Interviewer: The target is an HTH luxR-type domain-containing protein from a Dehalococcoidia bacterium: MPASRYHELPPRLRPVLVELIKGQTNAEIASSCALTVHTIEKYVSDLLAFFQCRNRTELISRTLRGEFGDLTDFGEVSV

The starting antibody Fv, numbered sequentially along each chain, is: VH: QVQLTESGPGLVAPSQSLSITCTVSGFSLTDFGVHWVRQPPGKGLEWLVVIYAEGNTDYNSALKSRLSISKDNSKSQVFLKMNSLQTDDTAMYYCARWEGESYWGQGTTLTVSS VL: DIELTQSPATLSVTPGDSVSLSCRASQSVDFSIHWYQQKSHESPRLLIKYVSLLESGIPSRFSGSGSGTDFTLSINSVETEDFGMYFCQQSDDDSYTFGGGTKLEIK

Predicted complex (target, then binder):
Amino acid sequence: MPASRYHELPPRLRPVLVELIKGQTNAEIASSCALTVHTIEKYVSDLLAFFQCRNRTELISRTLRGEFGDLTDFGEVSV
Amino acid sequence: QVQLTESGPGLVAPSQSLSITCTVSGFSLTDFGVHWVRQPPGKGLEWLVVIYAEGNTDYNSALKSRLSISKDNSKSQVFLKMNSLQTDDTAMYYCARWEGESYWGQGTTLTVSS
Amino acid sequence: DIELTQSPATLSVTPGDSVSLSCRASQSVDFSIHWYQQKSHESPRLLIKYVSLLESGIPSRFSGSGSGTDFTLSINSVETEDFGMYFCQQSDDDSYTFGGGTKLEIK
Repeated sequence: MPASRYHELPPRLRPVLVELIKGQTNAEIASSCALTVHTIEKYVSDLLAFFQCRNRTELISRTLRGEFGDLTDFGEVSV
Repeated sequence: QVQLTESGPGLVAPSQSLSITCTVSGFSLTDFGVHWVRQPPGKGLEWLVVIYAEGNTDYNSALKSRLSISKDNSKSQVFLKMNSLQTDDTAMYYCARWEGESYWGQGTTLTVSS
Repeated sequence: DIELTQSPATLSVTPGDSVSLSCRASQSVDFSIHWYQQKSHESPRLLIKYVSLLESGIPSRFSGSGSGTDFTLSINSVETEDFGMYFCQQSDDDSYTFGGGTKLEIK
């Protein structure tokens, strides 16, 4: 089992990951996080680099399977 | 296999425009962004621009007035254009993918000389 | 733009030595620092991303540490294949800035 990767995740990316795994679009995430869609597109790119995922579908799936650690560290997110 | 391959004119006169193509294989441009980086001979790396999977871009602010980036997803090609070339634009030009695992092309040399 | 200052500019060592390379950012970049190696006539190769995350295929003698503005790449027991240029890069903002590099050379 890999150790939790969430401790090393830049704090600015954490709320974006939380919204992304809920299946939100970039526009919805931008609204929820009070950021521009442009910024969300950059942050999704950063998340794909950090977690070594090929696309957001892979990122969401592997996150929900617990491959990167215990997701409950982000609070109210259910898996 | 993931590959990125740059192709360009090699030699260009000052004041002309540059067009360099990055051809990618082993992944889709609808899934990954592509960056351009240059390296003058004997010097360090300078990031130029990115085009993200969904088509947004970010530019090196010092060069933004002379740079543009575009892509053709169906041809797996990314295009870098730079206007008003000067001799200090002489460099190796790389394209790279940094999402997922990191991959770089081998680079293509641009020489700006009369 | 965020500036990255690498030091020293050149580091001369004997194989087997352990070394540390410094990268300092002009403002906090949190954990968004990456380290590349470039050997003569080659493309850069990513070693470490996000301070301390080793890229696939990179030997474990490479490690990274730091946060905020001060970051270190460490090489435990330098091997002859490790000589070359080392660059840090930030991705905290939308400018993806590189540092000026440190040359690691044989003493």

Every structure and outcome here is predicted, with no measurements involved.

Should I expect light-chain E55->R to boost binding?

Designer: No, expect a decline. In the parent sequence, this CDR-L2 glutamate hydrogen-bonds to target Q52. Arginine is longer and reverses the charge, which may not suit that spot, but the candidate cannot be placed reliably enough to tell. The glutamate stays.

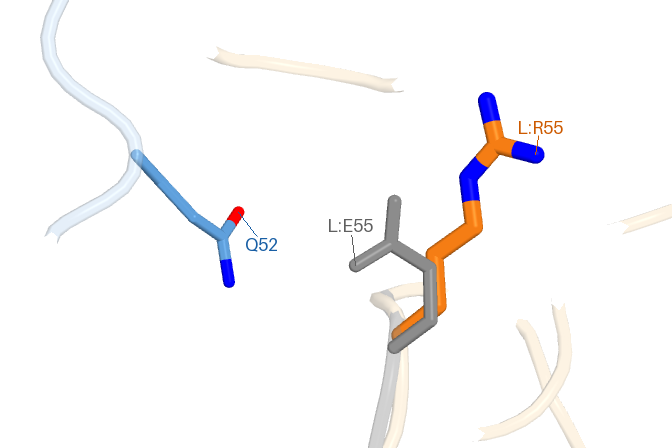
Light-chain E55->R beside target Q52, with the old side chain in gray, the new one in orange and the target in blue. Only one of the repeated predictions is pictured each time, with dashes for its possible hydrogen bonds; a bond that most other predictions lack is treated as absent in the text.

Interviewer: Does light-chain F31->Y improve binding to the target?

Designer: No, it's predicted to be roughly neutral. The CDR-L1 phenylalanine rests against target P10, while tyrosine only grazes target E8 and P10. The added hydroxyl apparently finds no useful partner, and the parent sequence is kept.

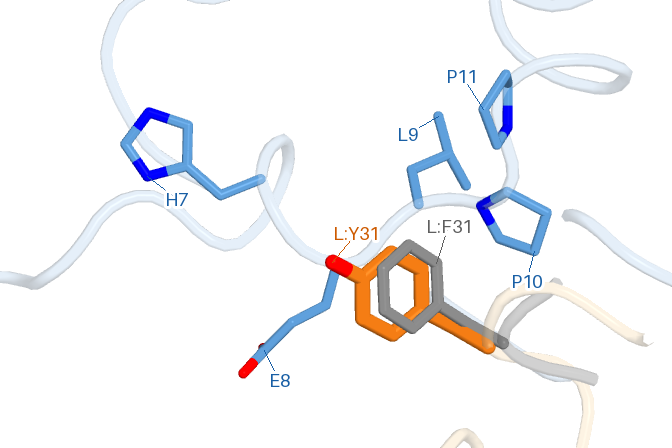
Light-chain F31->Y beside the target stretch from H7 to P11.

Interviewer: Is binding gained or reduced with heavy-chain D58->E/E99->K?

Designer: Reduced, and sharply, in the prediction. Heavy-chain D58 hydrogen-bonds to target H38, and heavy-chain E99 to target S45. Lengthening one side chain and reversing the other's charge could disturb both bonds. The candidate's placement is uncertain and neither mutation can be blamed alone, so both are dropped.

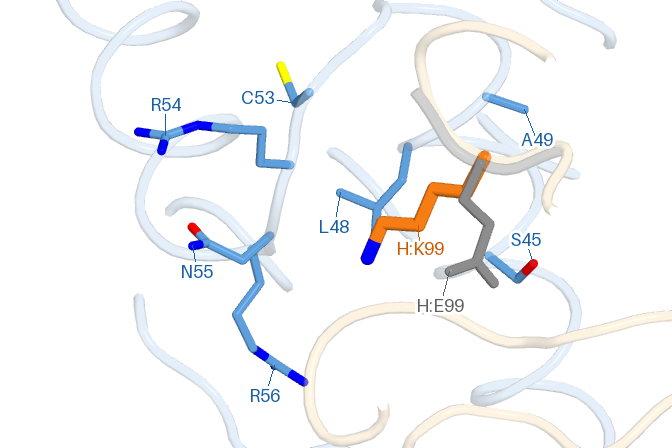
Heavy-chain E99->K, overlaid on the parent's pose, near target residues including S45, L48 and R54.

Interviewer: Is heavy-chain G100->T an upgrade?

Designer: No, a large predicted downgrade. This CDR-H3 glycine makes a backbone-to-backbone hydrogen bond with target L48. Such a close approach may depend on glycine's small size and flexibility, although the threonine candidate gives no dependable structure to confirm that.

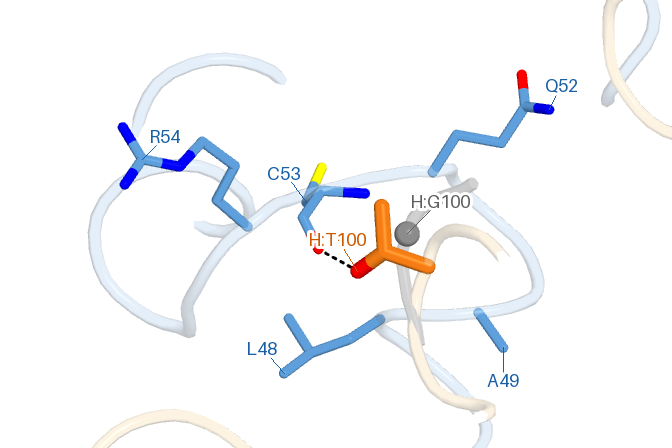
Heavy-chain G100->T among target L48, A49, Q52, C53 and R54.

Interviewer: Would you say heavy-chain G100->V pushes affinity up or down?

Designer: Down, and a long way, by the prediction. Again the binding geometry is unresolved, so the fate of the bond to target L48 is unknown. Valine resembles threonine in shape but has no hydroxyl, which suggests that the trouble is bulk or backbone restriction more than polarity. Glycine stays.

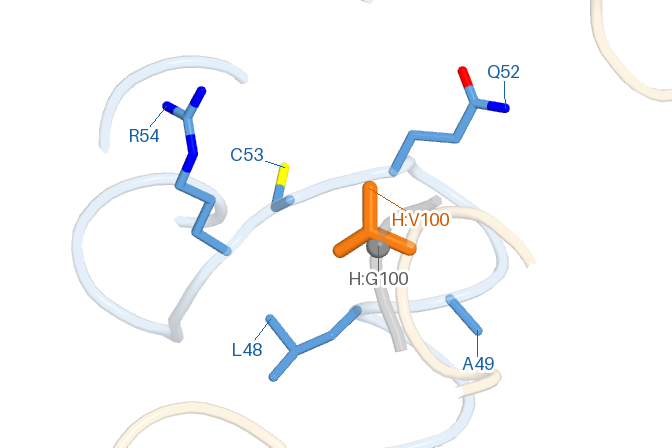
Heavy-chain G100->V among target L48, A49, Q52, C53 and R54.

Interviewer: Is the interaction likely to be reinforced by light-chain S52->A/E55->K?

Designer: No, it's expected to be badly undermined. Alanine lacks the hydroxyl of light-chain S52, which hydrogen-bonds to target E8, and lysine replaces the glutamate that bonds to target Q52. No trustworthy pose emerges. The result fits a dislike of positive charge at light-chain 55, but the alanine may contribute, and neither is kept.

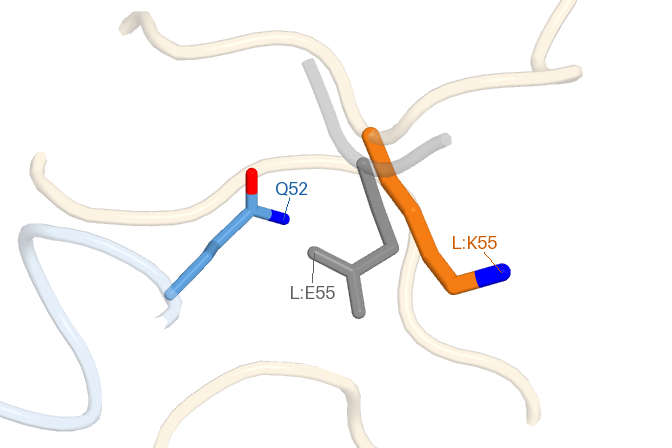
Light-chain E55->K, overlaid on the parent's pose, beside target Q52.

Interviewer: Should I expect a boost from light-chain F31->N?

Designer: Yes, a boost is predicted. Asparagine gives up the ring's contact with target P10 and makes no stable contact of its own. However, neighbouring light-chain D30 now lies against target P10, hydrogen-bonds to the backbone of target R12 and forms a salt bridge with that arginine. Removing the ring, which tyrosine retains, may let the loop settle differently. This candidate becomes the parent sequence.

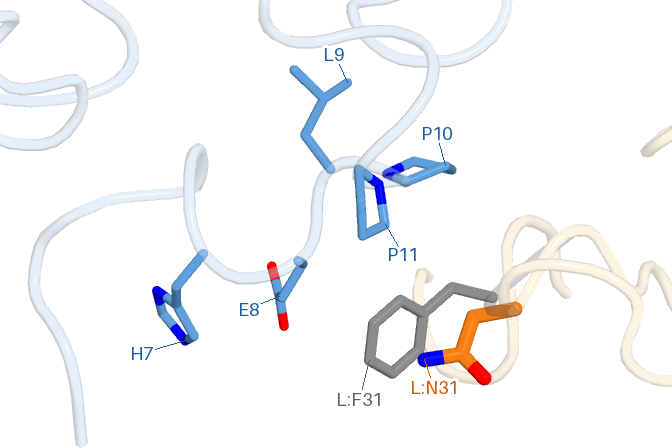
Light-chain F31->N beside the target stretch from H7 to P11.

Interviewer: Does light-chain S56->G improve binding?

Designer: No, the computed effect is roughly neutral. Neither serine nor glycine at this CDR-L2 position holds a contact with the target, so there seems to be little to gain or lose. The mutation is not carried forward.

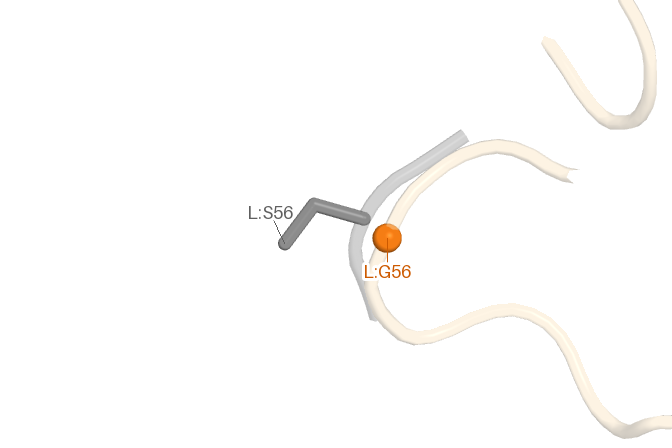
Light-chain S56->G, with no target residue close enough to be drawn.

Interviewer: Is binding gained or reduced with heavy-chain G100->L?

Designer: Greatly reduced, according to the prediction. Leucine touches target Q52, C53 and R54, but glycine's backbone bond to target L48 is gone. With threonine and valine also faring poorly, I infer that close backbone approach matters more here than added side-chain contact. The parent sequence stands.

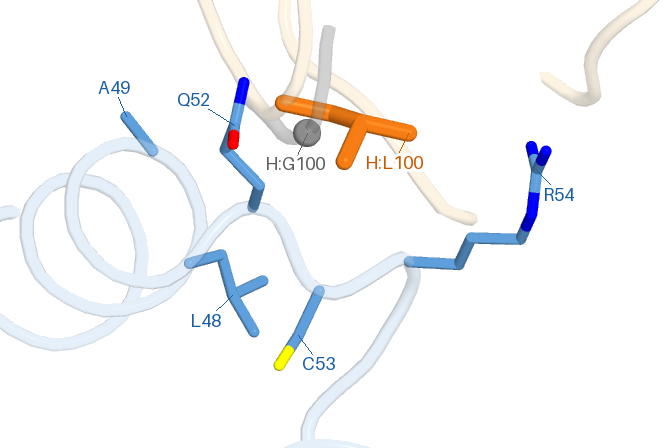
Heavy-chain G100->L among target L48, A49, Q52, C53 and R54.

Interviewer: Is light-chain S32->D/S52->T an upgrade?

Designer: No, it's modelled as a severe downgrade. Light-chain 32 trades a hydrogen bond to target R12 for a salt bridge, and light-chain Y96 gains a hydrogen bond to target D46. But light-chain D30 loses its own salt bridge to R12, so the acids may be competing for one arginine. Light-chain 52 only brushes target E8 before and after, though its role cannot be excluded. Both mutations are discarded.

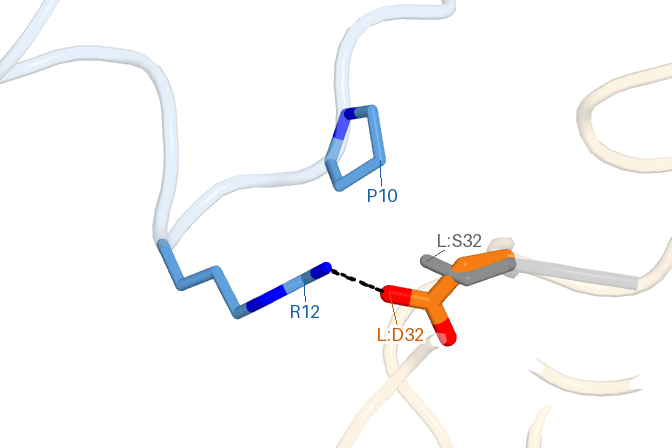
Light-chain S32->D beside target P10 and R12.

Interviewer: In your view, does light-chain D94->T move affinity up or down?

Designer: Neither direction, it seems from the prediction. The CDR-L3 aspartate only skims target K42 in the current parent sequence, and threonine sits more fully against it. That closer fit may offset the loss of a negative charge near lysine, or both may matter little. Aspartate stays.

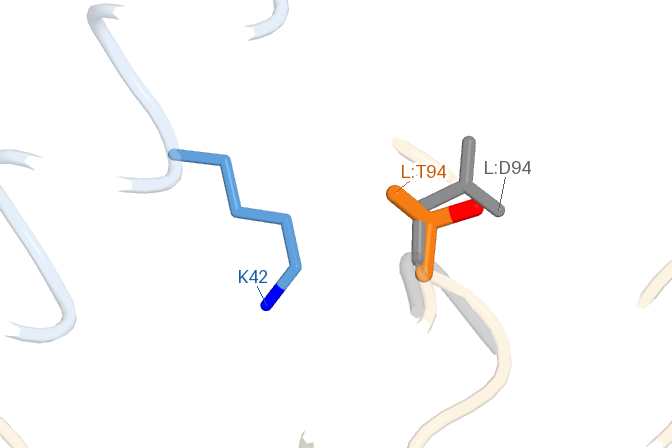
Light-chain D94->T beside target K42.

Interviewer: Is light-chain S32->L/D94->F likely to reinforce the interaction?

Designer: No, it's predicted to undermine it heavily. Leucine meets target P10 but cannot make serine's hydrogen bond to target R12. Phenylalanine lies against target T39 and K42. Meanwhile, light-chain S91 and D93 lose backbone hydrogen bonds to target R12 and K42 respectively, and light-chain D30 leaves target P10. The combined bulk plausibly disrupts a polar network, and the pair is dropped.

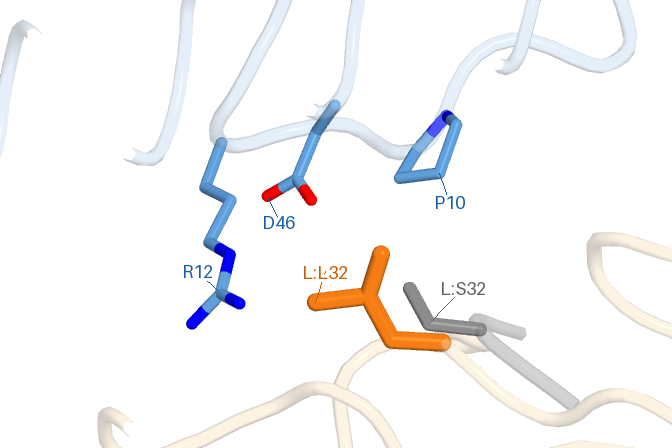
Light-chain S32->L beside target P10, R12 and D46.

Interviewer: Should I expect heavy-chain N56->F to boost binding?

Designer: Yes, the prediction points to a boost. The CDR-H2 asparagine hydrogen-bonds to target H38 and E41, whereas phenylalanine spreads across target V37, H38 and E41. That glutamate also gains contact with heavy-chain Y52 and a hydrogen bond from the backbone of heavy-chain E54. A broad ring seems to suit this helix surface while the glutamate still has a polar partner. This is the new parent sequence.

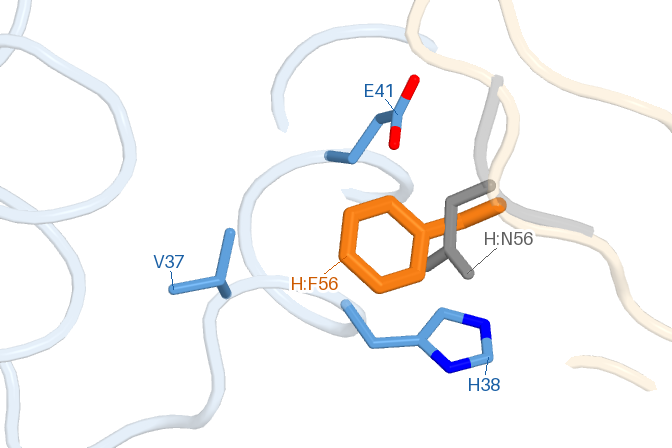
Heavy-chain N56->F beside target V37, H38 and E41.

Interviewer: Does light-chain S32->P improve binding to the target?

Designer: No, it makes predicted binding much worse. Serine hydrogen-bonds to target R12, while proline has no hydroxyl and constrains the backbone. The candidate has no reliable placement, so I cannot separate a lost bond from a distorted loop. Here the loss does trace to this position alone, and serine is retained.

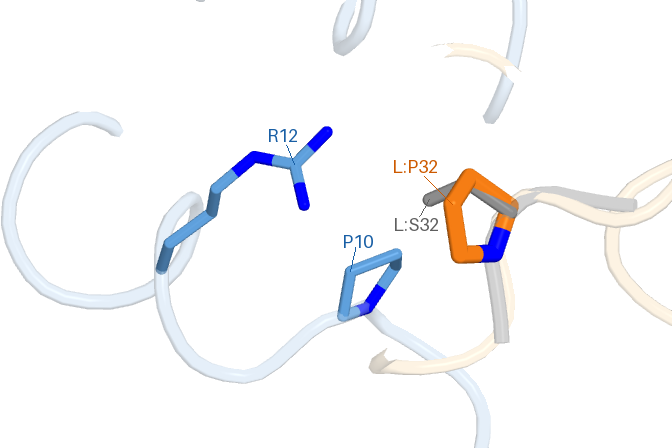
Light-chain S32->P beside target P10 and R12.

Interviewer: Is binding gained or reduced with heavy-chain F32->N/light-chain V51->D?

Designer: Gained, as modelled. The CDR-H1 phenylalanine leans on target R54, while asparagine hydrogen-bonds to that residue's backbone, a reasonable fit for an amide facing a loop. Heavy-chain D31 and D58 gain packing against target N55 and H38 respectively, and heavy-chain W98 gains a hydrogen bond to target D46. Light-chain 51 has no lasting target contact in either form, but it could act indirectly, so the credit belongs to the pair. Both enter the parent sequence.

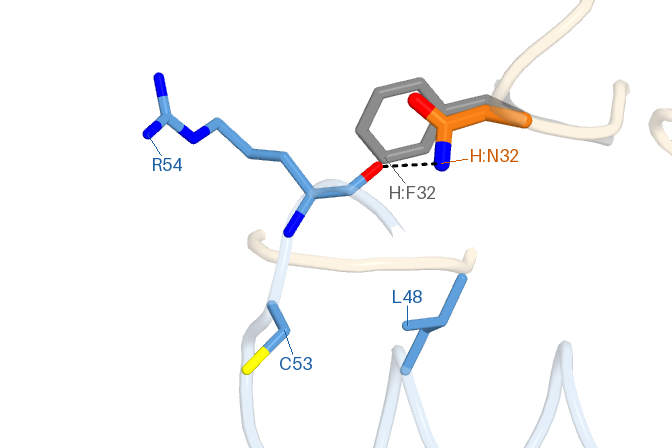
Heavy-chain F32->N beside target L48, C53 and R54.

Interviewer: Is heavy-chain E99->S an upgrade?

Designer: No, more of a predicted sidegrade. Serine still nestles against target S45 and L48 but loses the hydrogen bond to S45, and heavy-chain G100 loses a backbone bond to target C53. The contacts don't explain why those losses cost so little. Glutamate is kept.

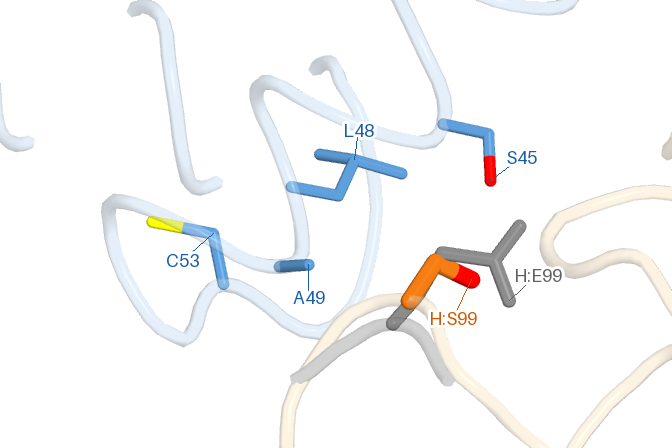
Heavy-chain E99->S beside target S45, L48, A49 and C53.

Interviewer: Which way do you think light-chain D94->N pushes affinity?

Designer: Neither way, as computed. Like aspartate, asparagine makes only glancing contact with target K42, suggesting that the charge is dispensable. Heavy-chain D58 loses its packing against target H38, and light-chain D30 against target P10 and P11, at no evident cost. The parent sequence is unchanged.

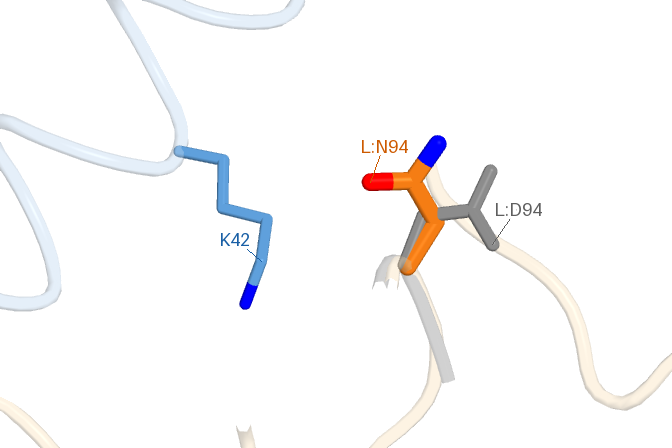
Light-chain D94->N beside target K42.

Interviewer: Is the interaction likely to be reinforced by heavy-chain T57->V/light-chain D94->E?

Designer: No, it's expected to be left about as is. Heavy-chain 57 bonds to target H38 through its backbone, which valine preserves. Glutamate, like aspartate, hardly reaches target K42, and light-chain D30 slips away from target P10. Neither mutation is adopted.

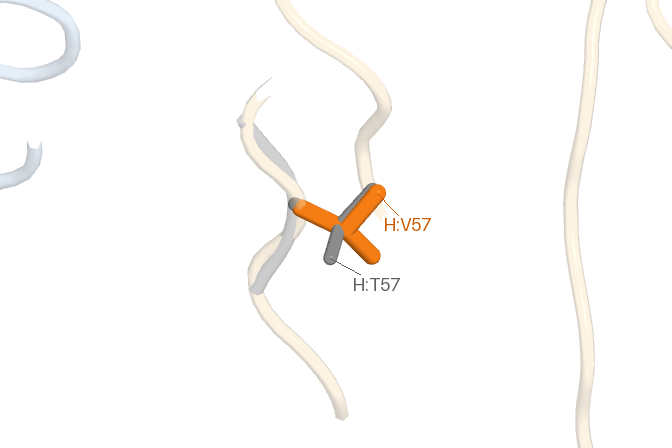
Heavy-chain T57->V, with no target residue close enough to be drawn.

Interviewer: Which design comes out best overall?

Designer: The one carrying heavy-chain F32->N/N56->F and light-chain F31->N/V51->D. It is predicted to bind far better than the starting antibody, with a confidently modelled interface. Its sequence is: VH: QVQLTESGPGLVAPSQSLSITCTVSGFSLTDNGVHWVRQPPGKGLEWLVVIYAEGFTDYNSALKSRLSISKDNSKSQVFLKMNSLQTDDTAMYYCARWEGESYWGQGTTLTVSS VL: DIELTQSPATLSVTPGDSVSLSCRASQSVDNSIHWYQQKSHESPRLLIKYDSLLESGIPSRFSGSGSGTDFTLSINSVETEDFGMYFCQQSDDDSYTFGGGTKLEIK

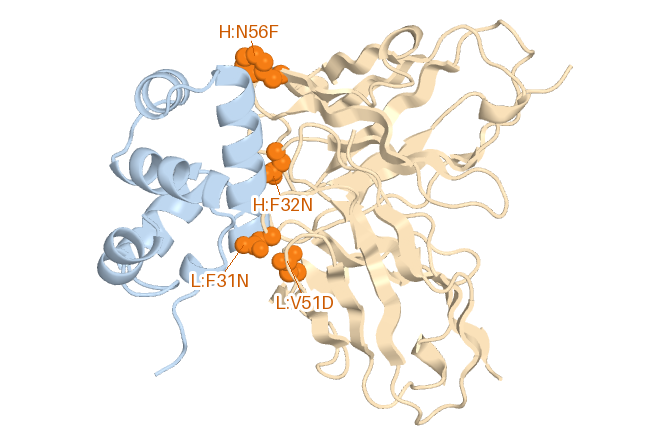
The whole final complex, with the target in pale blue, the binder in pale orange and the side chains that differ from the start as orange spheres.

Interviewer: What does this target want from a binder?

Designer: The predictions favor a polar network around target R12 and K42. Light-chain D30 and D92 supply acids for the arginine, and light-chain S32 a small hydrogen-bonding side chain. The lysine is held by light-chain Y96 and the backbones of light-chain S91 and D93. Nearby, asparagine is preferred to an aromatic ring at light-chain 31, and in the final complex it touches target P10.

Rings are favored along the target helix from V37 to F50. Heavy-chain F56 and Y52 cover its first part, heavy-chain W98 bonds to target D46, and light-chain Y50 joins light-chain L53 against target F50. Where that helix gives way to a loop, the predictions favor glycine at heavy-chain 100 for backbone bonds to target L48 and C53, and glutamate at light-chain 55 for target Q52. They also favor asparagine at heavy-chain 32, facing the backbone of target R54, when paired with light-chain D51.

Light-chain 94 accepts several polar side chains without benefit, and heavy-chain 99 tolerates serine. The predictions argue against bulk at heavy-chain 100, positive charge at light-chain 55 and replacing light-chain S32. Above all, they favor keeping the backbone bonds around target L48 and the network around target R12 over adding new contacts at their expense.